Student: The target is a RelE/ParE family toxin from a type II toxin-antitoxin system of Hyphomicrobiaceae.

Target sequence: MSTKLPPLGPKSLRLTHKAEADFDDIIDYIDSEAGDDTAQRFADALDAELAKLALLGHGGVSREALSPGLRLTVFGNYSIYFRLTDDETIIVRILHGARDIAQIPFGDET

Starting minibinder: MKYKVFIEPKKFGRARVHVFAEDPKDMEKVYKKIVEKIRKKKGVTLIAQSYDEEKNSISFNLKTDKDVDVKKLNLNQ

Predicted starting complex, target first:
Amino acid sequence: MSTKLPPLGPKSLRLTHKAEADFDDIIDYIDSEAGDDTAQRFADALDAELAKLALLGHGGVSREALSPGLRLTVFGNYSIYFRLTDDETIIVRILHGARDIAQIPFGDET
Amino acid sequence: MKYKVFIEPKKFGRARVHVFAEDPKDMEKVYKKIVEKIRKKKGVTLIAQSYDEEKNSISFNLKTDKDVDVKKLNLNQ
């Protein structure tokens, strides 16, 4: 490791601030509609899916037309938008599949 | 090396851990130390990590078994 803070590890998982909020909002919604047990099982399953994306370091289908490097995979009724770099799997957004995405800016990744 | 840790608990055994190194030059050493501590904790899984260059902070997303209290992980010095 060289002269500044190194990458936080090869093929690590990162969620953007918006993806973190998406995750929490989905879980809160399911909790309110279907109760704690259902929400917990969904949260555990979604966590496992994100971990799988990071572990494999590939997958999904290209959505280059929406934003450079953007990829998409489906999990239940949700679309997981992500990018793959040499060092990271970056979860950009987690959106309900019925949502109109035409106006969503996918290029803002903090 | 000196650092501070703040734990943001989340639902269902999830937590986000924020780590701030007092001296930015120590961040790589702090990172390695915290990761090593997390990996030794029983029932704790490191899910995700990120670095905020502006705040000079590291964040970790953790998942814990139900019998683990995230506030008692003892990640501080």

Tutor: The structures are computed rather than measured, so every effect on binding is a prediction.

Student: The binder's A48 rests against target L13. Could A48L cost the binder some of its grip?

Tutor: Yes, the predicted grip loosens greatly, and no reliable pose emerges. The space beside target L13 may fit a methyl group but not a leucine.

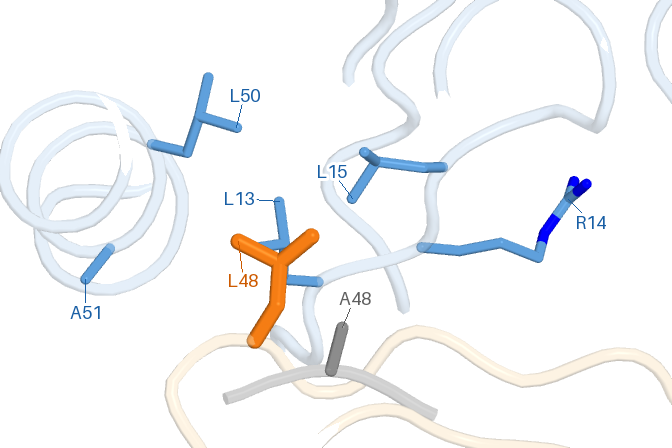
Binder mutation A48L, laid onto the earlier pose near target L13, R14 and L15, with the old side chain gray, the new one orange and target residues blue. In every panel, a dashed line is a polar contact in that particular model; a bond that most other predictions lack is treated as absent in the text.

Student: Binder F12, in a loop, lies against target I27, A39 and Q40. Does F12K give the target a stronger partner?

Tutor: No, a much weaker one is predicted, with no dependable placement. Lysine probably brings an unwelcome charge to a largely nonpolar patch.

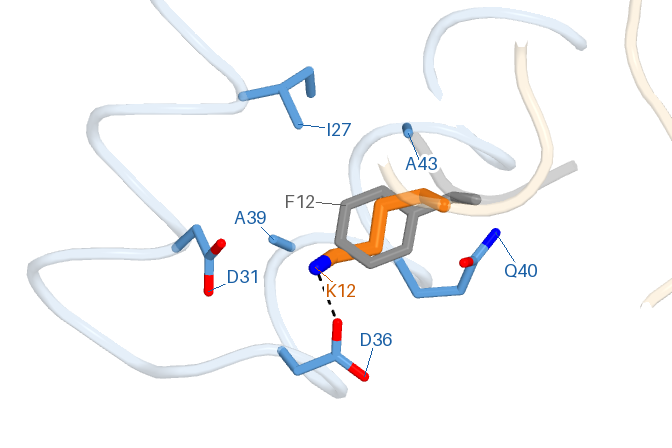
Binder mutation F12K near target I27, A39 and Q40.

Student: Take F12G with Q49A. Besides the ring, this changes binder Q49, which touches target L8 and makes a backbone hydrogen bond with L13. Tighter, looser or the same?

Tutor: Tighter, as modelled, so this becomes the current lead. Both small residues only graze the target. Binder K10, K11 and I47 gain packing against target D24, D31 and D47, respectively, though K11 loses its salt bridge to D28. This variant alone cannot show which mutation helps.

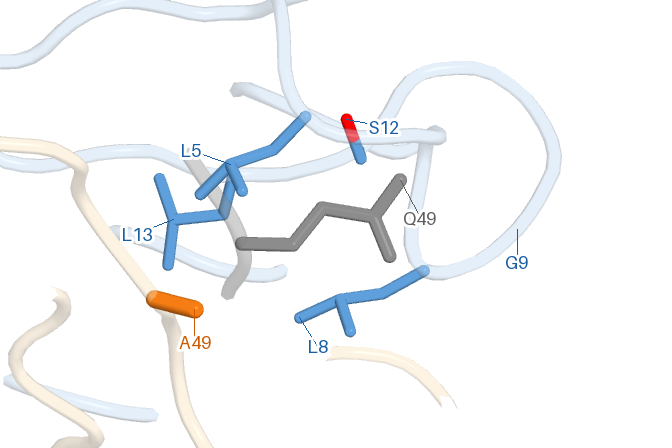
Binder mutation Q49A near target L5, L8 and L13.

Student: What about K10L, L46P, A49N and I58F? Binder K10 pairs with target D24, L46 touches L8, A49 brushes the region around L13, and I58 touches L5. Beneficial, detrimental or neutral?

Tutor: Detrimental in the prediction, and the pose is uncertain. Losing a salt bridge or putting proline in a strand could each hurt, but the causes cannot be separated.

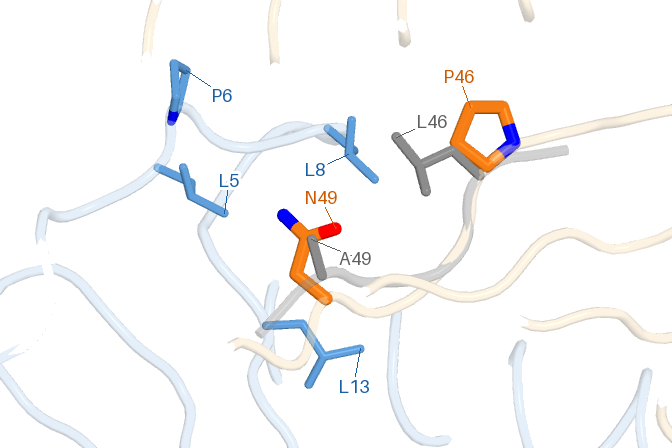
Binder mutations A49N and L46P near target L5, L8 and L13.

Student: Binder K63 and K66 form salt bridges with target D44 and D37, respectively. Is K63Q with K66E an improvement?

Tutor: No, it is a large predicted step backward, without a trustworthy pose. Removing one positive charge and reversing another probably suits this acidic helix poorly.

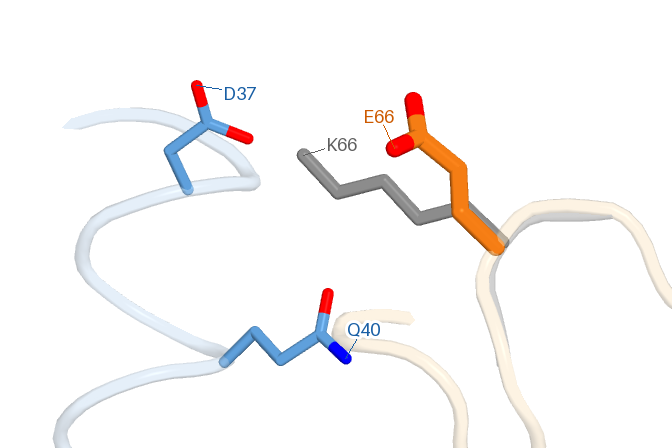
Binder mutation K66E, laid onto the earlier pose near target D37 and Q40.

Student: What's the verdict on L46F, where the binder's leucine meets target L8?

Tutor: Unfavourable, with weaker predicted binding. The ring still meets target L8, while binder S50 loses contact with target R14. The extra bulk may shift the strand, though the contacts explain little.

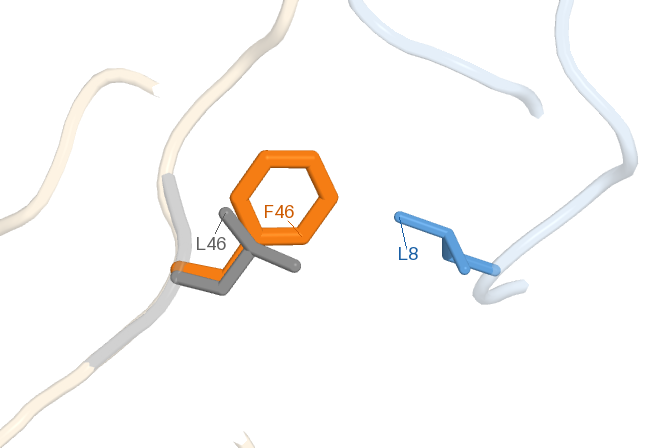
Binder mutation L46F beside target L8.

Student: Binder R16 pairs with target E20 and D24. Binder Y31 lies against target L5, P6 and L8 and hydrogen bonds to the P6 backbone. Could R16V with Y31K loosen the grip?

Tutor: Yes, the modelled grip loosens sharply, and the binder finds no convincing position. Either the lost charge pairing or the lost aromatic packing could be responsible.

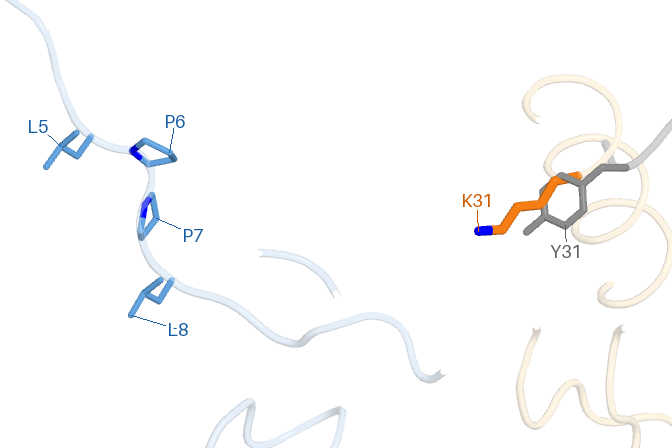
Binder mutation Y31K near target L5, P6 and L8.

Student: Binder K11 pairs with target D31, while binder V68 has no lasting contact. Does K11F with V68I make a stronger partner?

Tutor: No, a far weaker one is expected, and its placement is unreliable. I suspect the lost charge beside the target's aspartates, but V68I is not ruled out.

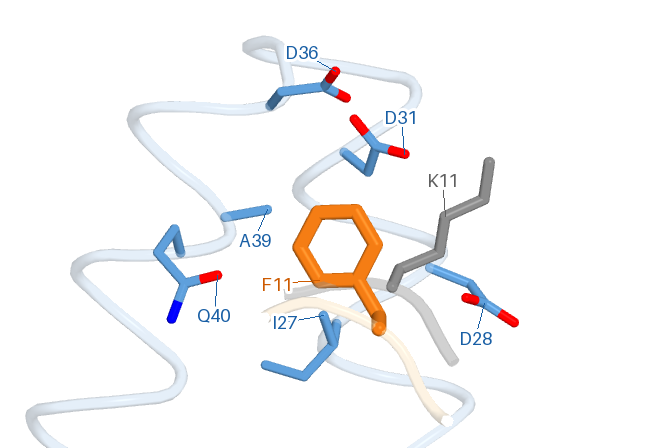
Binder mutation K11F near target I27, D28 and D31.

Student: Consider H18L, Y31A, A49V and N61W. Binder H18 has no steady contact, Y31 covers the target's L5 to L8 stretch, A49 grazes it, and N61 hydrogen bonds to target E20. Tighter, looser or the same?

Tutor: Much looser by prediction, with no credible pose. Alanine cannot supply tyrosine's packing, and tryptophan may crowd target E20, but neither is tested alone.

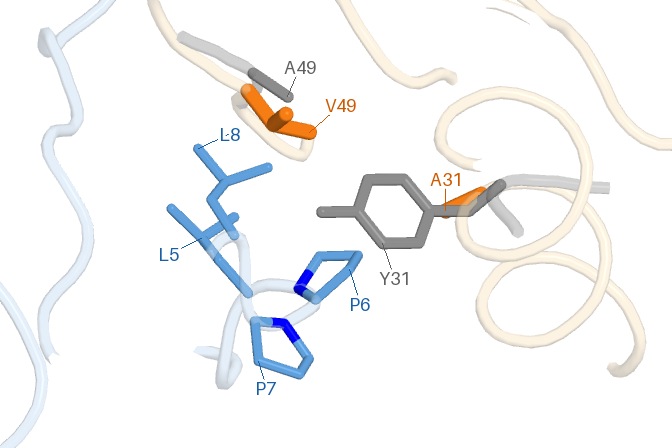
Binder mutations A49V and Y31A near target L5, P6 and L8.

Student: How would you label R14K, I47G, Y51N and N61H? Binder R14 pairs with target D44 and D47 and bonds to the A43 backbone. Binder I47 touches target D47, Y51 touches T3 and L5, and N61 bonds to E20.

Tutor: Strongly detrimental, as computed, and no pose is dependable. Lysine keeps the charge but may not reproduce arginine's spread of hydrogen bonds. The other mutations could matter just as much.

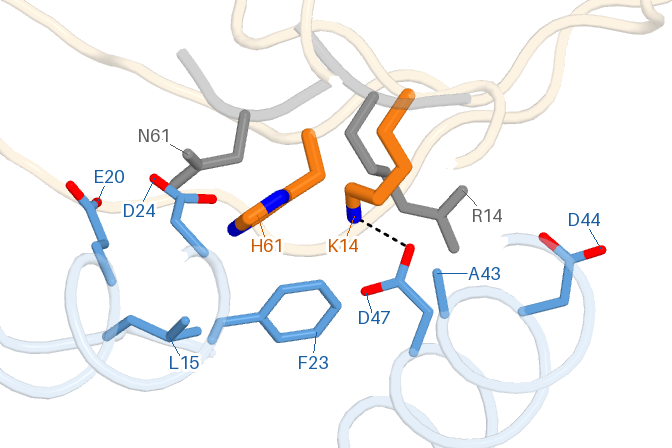
Binder mutations R14K and N61H near target E20, A43, D44 and D47.

Student: Is K11P, replacing the binder lysine that pairs with target D31, an improvement on the current lead?

Tutor: No, it is a big step backward in the models, which give no settled pose. Both replacements here remove the positive charge, suggesting that it matters, although proline may also distort the backbone.

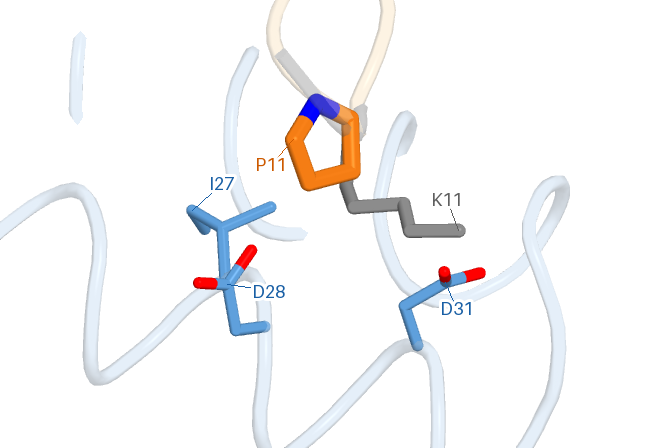
Binder mutation K11P near target I27, D28 and D31.

Student: What's the verdict on K66N, at the binder's salt bridge to target D37?

Tutor: Unfavourable: predicted binding weakens. The asparagine hydrogen bonds to target Q40 instead, and that neutral contact apparently does not make up for the charge pair.

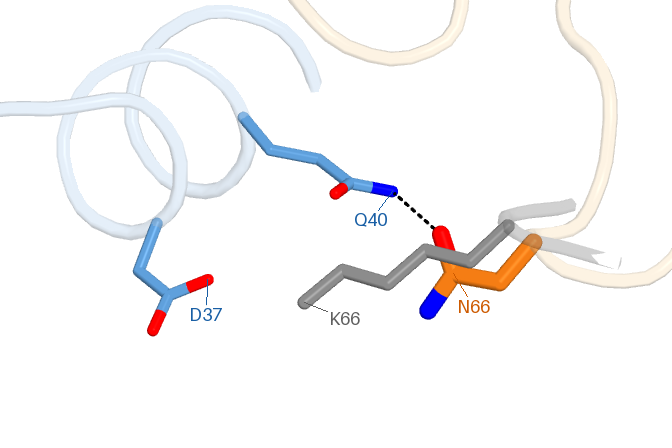
Binder mutation K66N near target D37 and Q40.

Student: Binder G12 only skims target I27, A39, Q40 and A43. Could G12F cost some grip?

Tutor: No, the predicted grip tightens greatly, and this is now the current lead. The ring covers target I27, D36, A39 and Q40, probably burying surface that glycine left open. Binder K11 regains target D28, and binder A49 makes a backbone hydrogen bond with target L15. Only Q49A now differs from the start, so the earlier gain appears to have come from it, despite F12G.

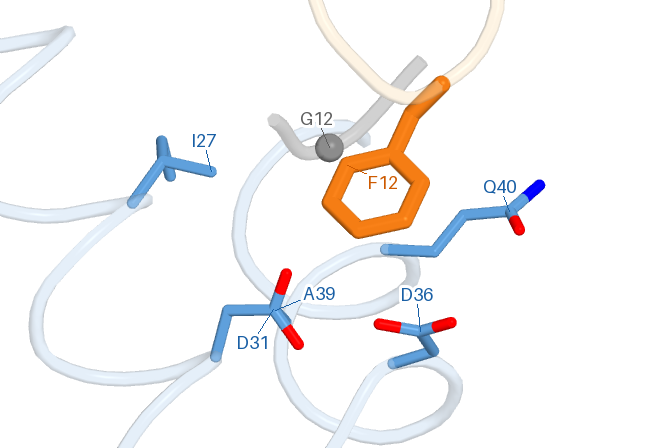
Binder mutation G12F near target I27, D36, A39 and Q40.

Student: Do G13N, E28R, N56G and S59R together make a stronger partner? Binder G13 and N56 have no steady contacts, E28 touches target P6, and S59 hydrogen bonds to target E20.

Tutor: Yes, a stronger one is predicted, and it becomes the current lead. Binder R59 forms a salt bridge with target E20 and hydrogen bonds to H17 and the backbones of L15 and T110. Binder R28 lies along target T3 to L5, binder Y51 bonds to target E88, and binder N13 and G56 stay out of contact. The arginines' reach is a plausible explanation, but no mutation is isolated.

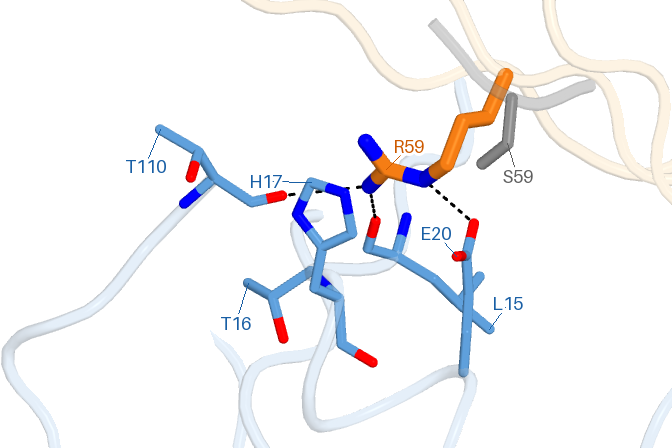
Binder mutation S59R near target L15, H17, E20 and T110.

Student: Binder S50 touches target R14 and hydrogen bonds to the L15 backbone. Is S50G tighter, looser or the same?

Tutor: Tighter in the models, making it the current lead. Glycine itself hardly touches the target, but binder A49 now has backbone hydrogen bonds with both target L13 and L15, and binder D52 meets target T110. Removing the side chain may let the strands settle closer.

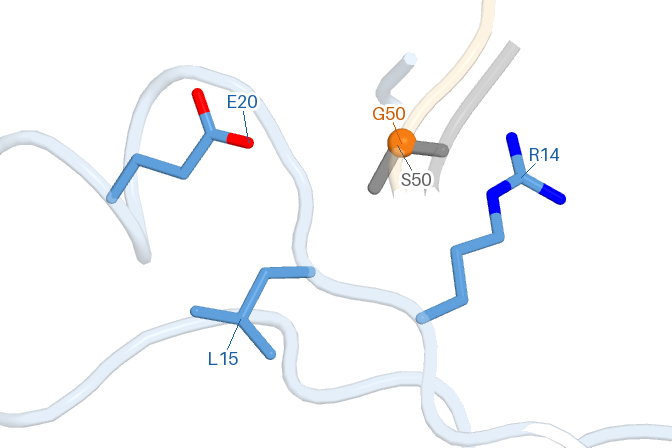
Binder mutation S50G near target R14, L15 and E20.

Student: Choose a label for A49I with R59F. Binder A49 makes those backbone bonds, and R59 holds the polar network around target H17 and E20.

Tutor: Strongly detrimental, by prediction. Binder I49 touches target L8 and R14 and keeps the bond to L15, but loses the one to L13. Binder F59 still touches target H17 and E20, without the salt bridge or hydrogen bonds. Added packing seems a poor trade for those bonds, though either mutation could dominate.

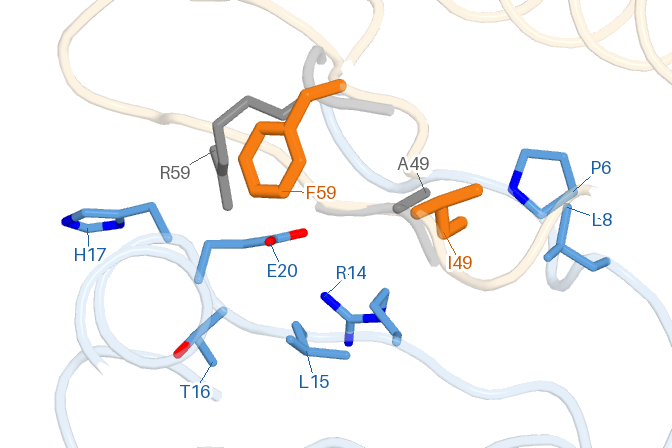
Binder mutations R59F and A49I near target L8, R14, L15, H17 and E20.

Student: Binder D52 rests on target T110. Is D52M an improvement?

Tutor: No, it is a predicted step backward. Methionine keeps that contact and adds target H17, so the contacts do not explain the decline.

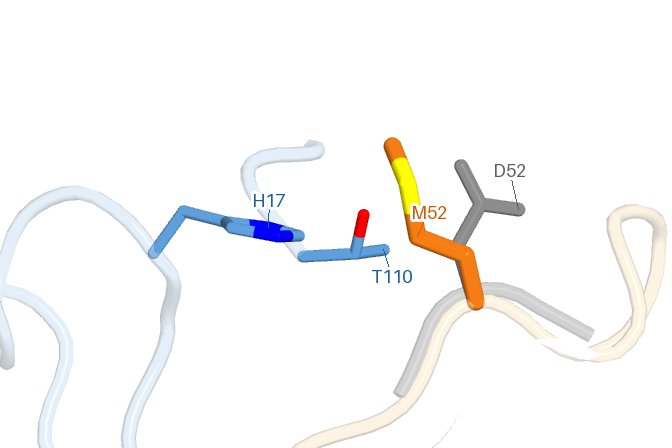
Binder mutation D52M near target H17 and T110.

Student: What's the verdict on R14I with I47F? Binder R14 engages target A43, D44 and D47, while I47 just brushes target L13 and D47.

Tutor: Unfavourable, with much weaker predicted binding and a different pose. Binder I14 now touches target D24, and binder F47 lies on target F23, D24 and I27. Losing the arginine may release an anchor, or the new ring may favour another arrangement.

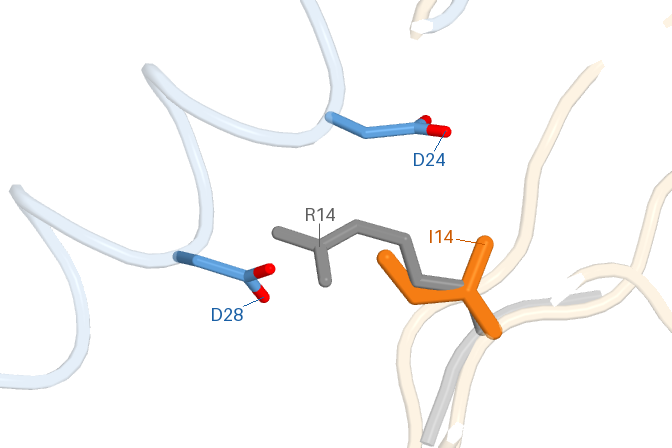
Binder mutation R14I near target D24 and D28, with the old binder laid onto the new pose.

Student: Which design comes out best overall?

Tutor: The current lead, carrying G13N, E28R, Q49A, S50G, N56G and S59R. It is predicted to bind far better than the start, with a confidently modelled interface.

Its sequence is: MKYKVFIEPKKFNRARVHVFAEDPKDMRKVYKKIVEKIRKKKGVTLIAAGYDEEKGSIRFNLKTDKDVDVKKLNLNQ

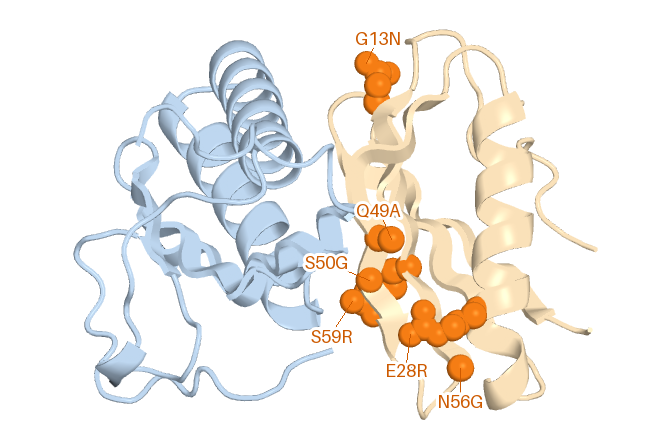
The whole final complex, with the target pale blue, the binder pale orange and side chains that differ from the start as orange spheres.

Student: So what does this target want from a binder?

Tutor: The predictions favour positive side chains facing its acidic helices. Binder K10 meets target D24, K11 meets D28 and D31, R14 meets D44 and D47, and K63 meets D44. Binder R16, R59 and N61 gather around target E20. Most of these were changed only alongside other mutations, so the pattern is firmer than any single assignment. Lysine also beats asparagine at binder position 66, although its salt bridge is not among the final contacts.

They also favour phenylalanine at binder position 12, over target I27 and A39, and small residues at binder positions 48 to 50, where the strand pairs with the backbone of target L13 and L15. Binder L46 and D52 are worth keeping over the larger replacements tried.

The models argue against bulk along that strand, a lysine in place of the loop's ring, and trading salt bridges for hydrophobic contact.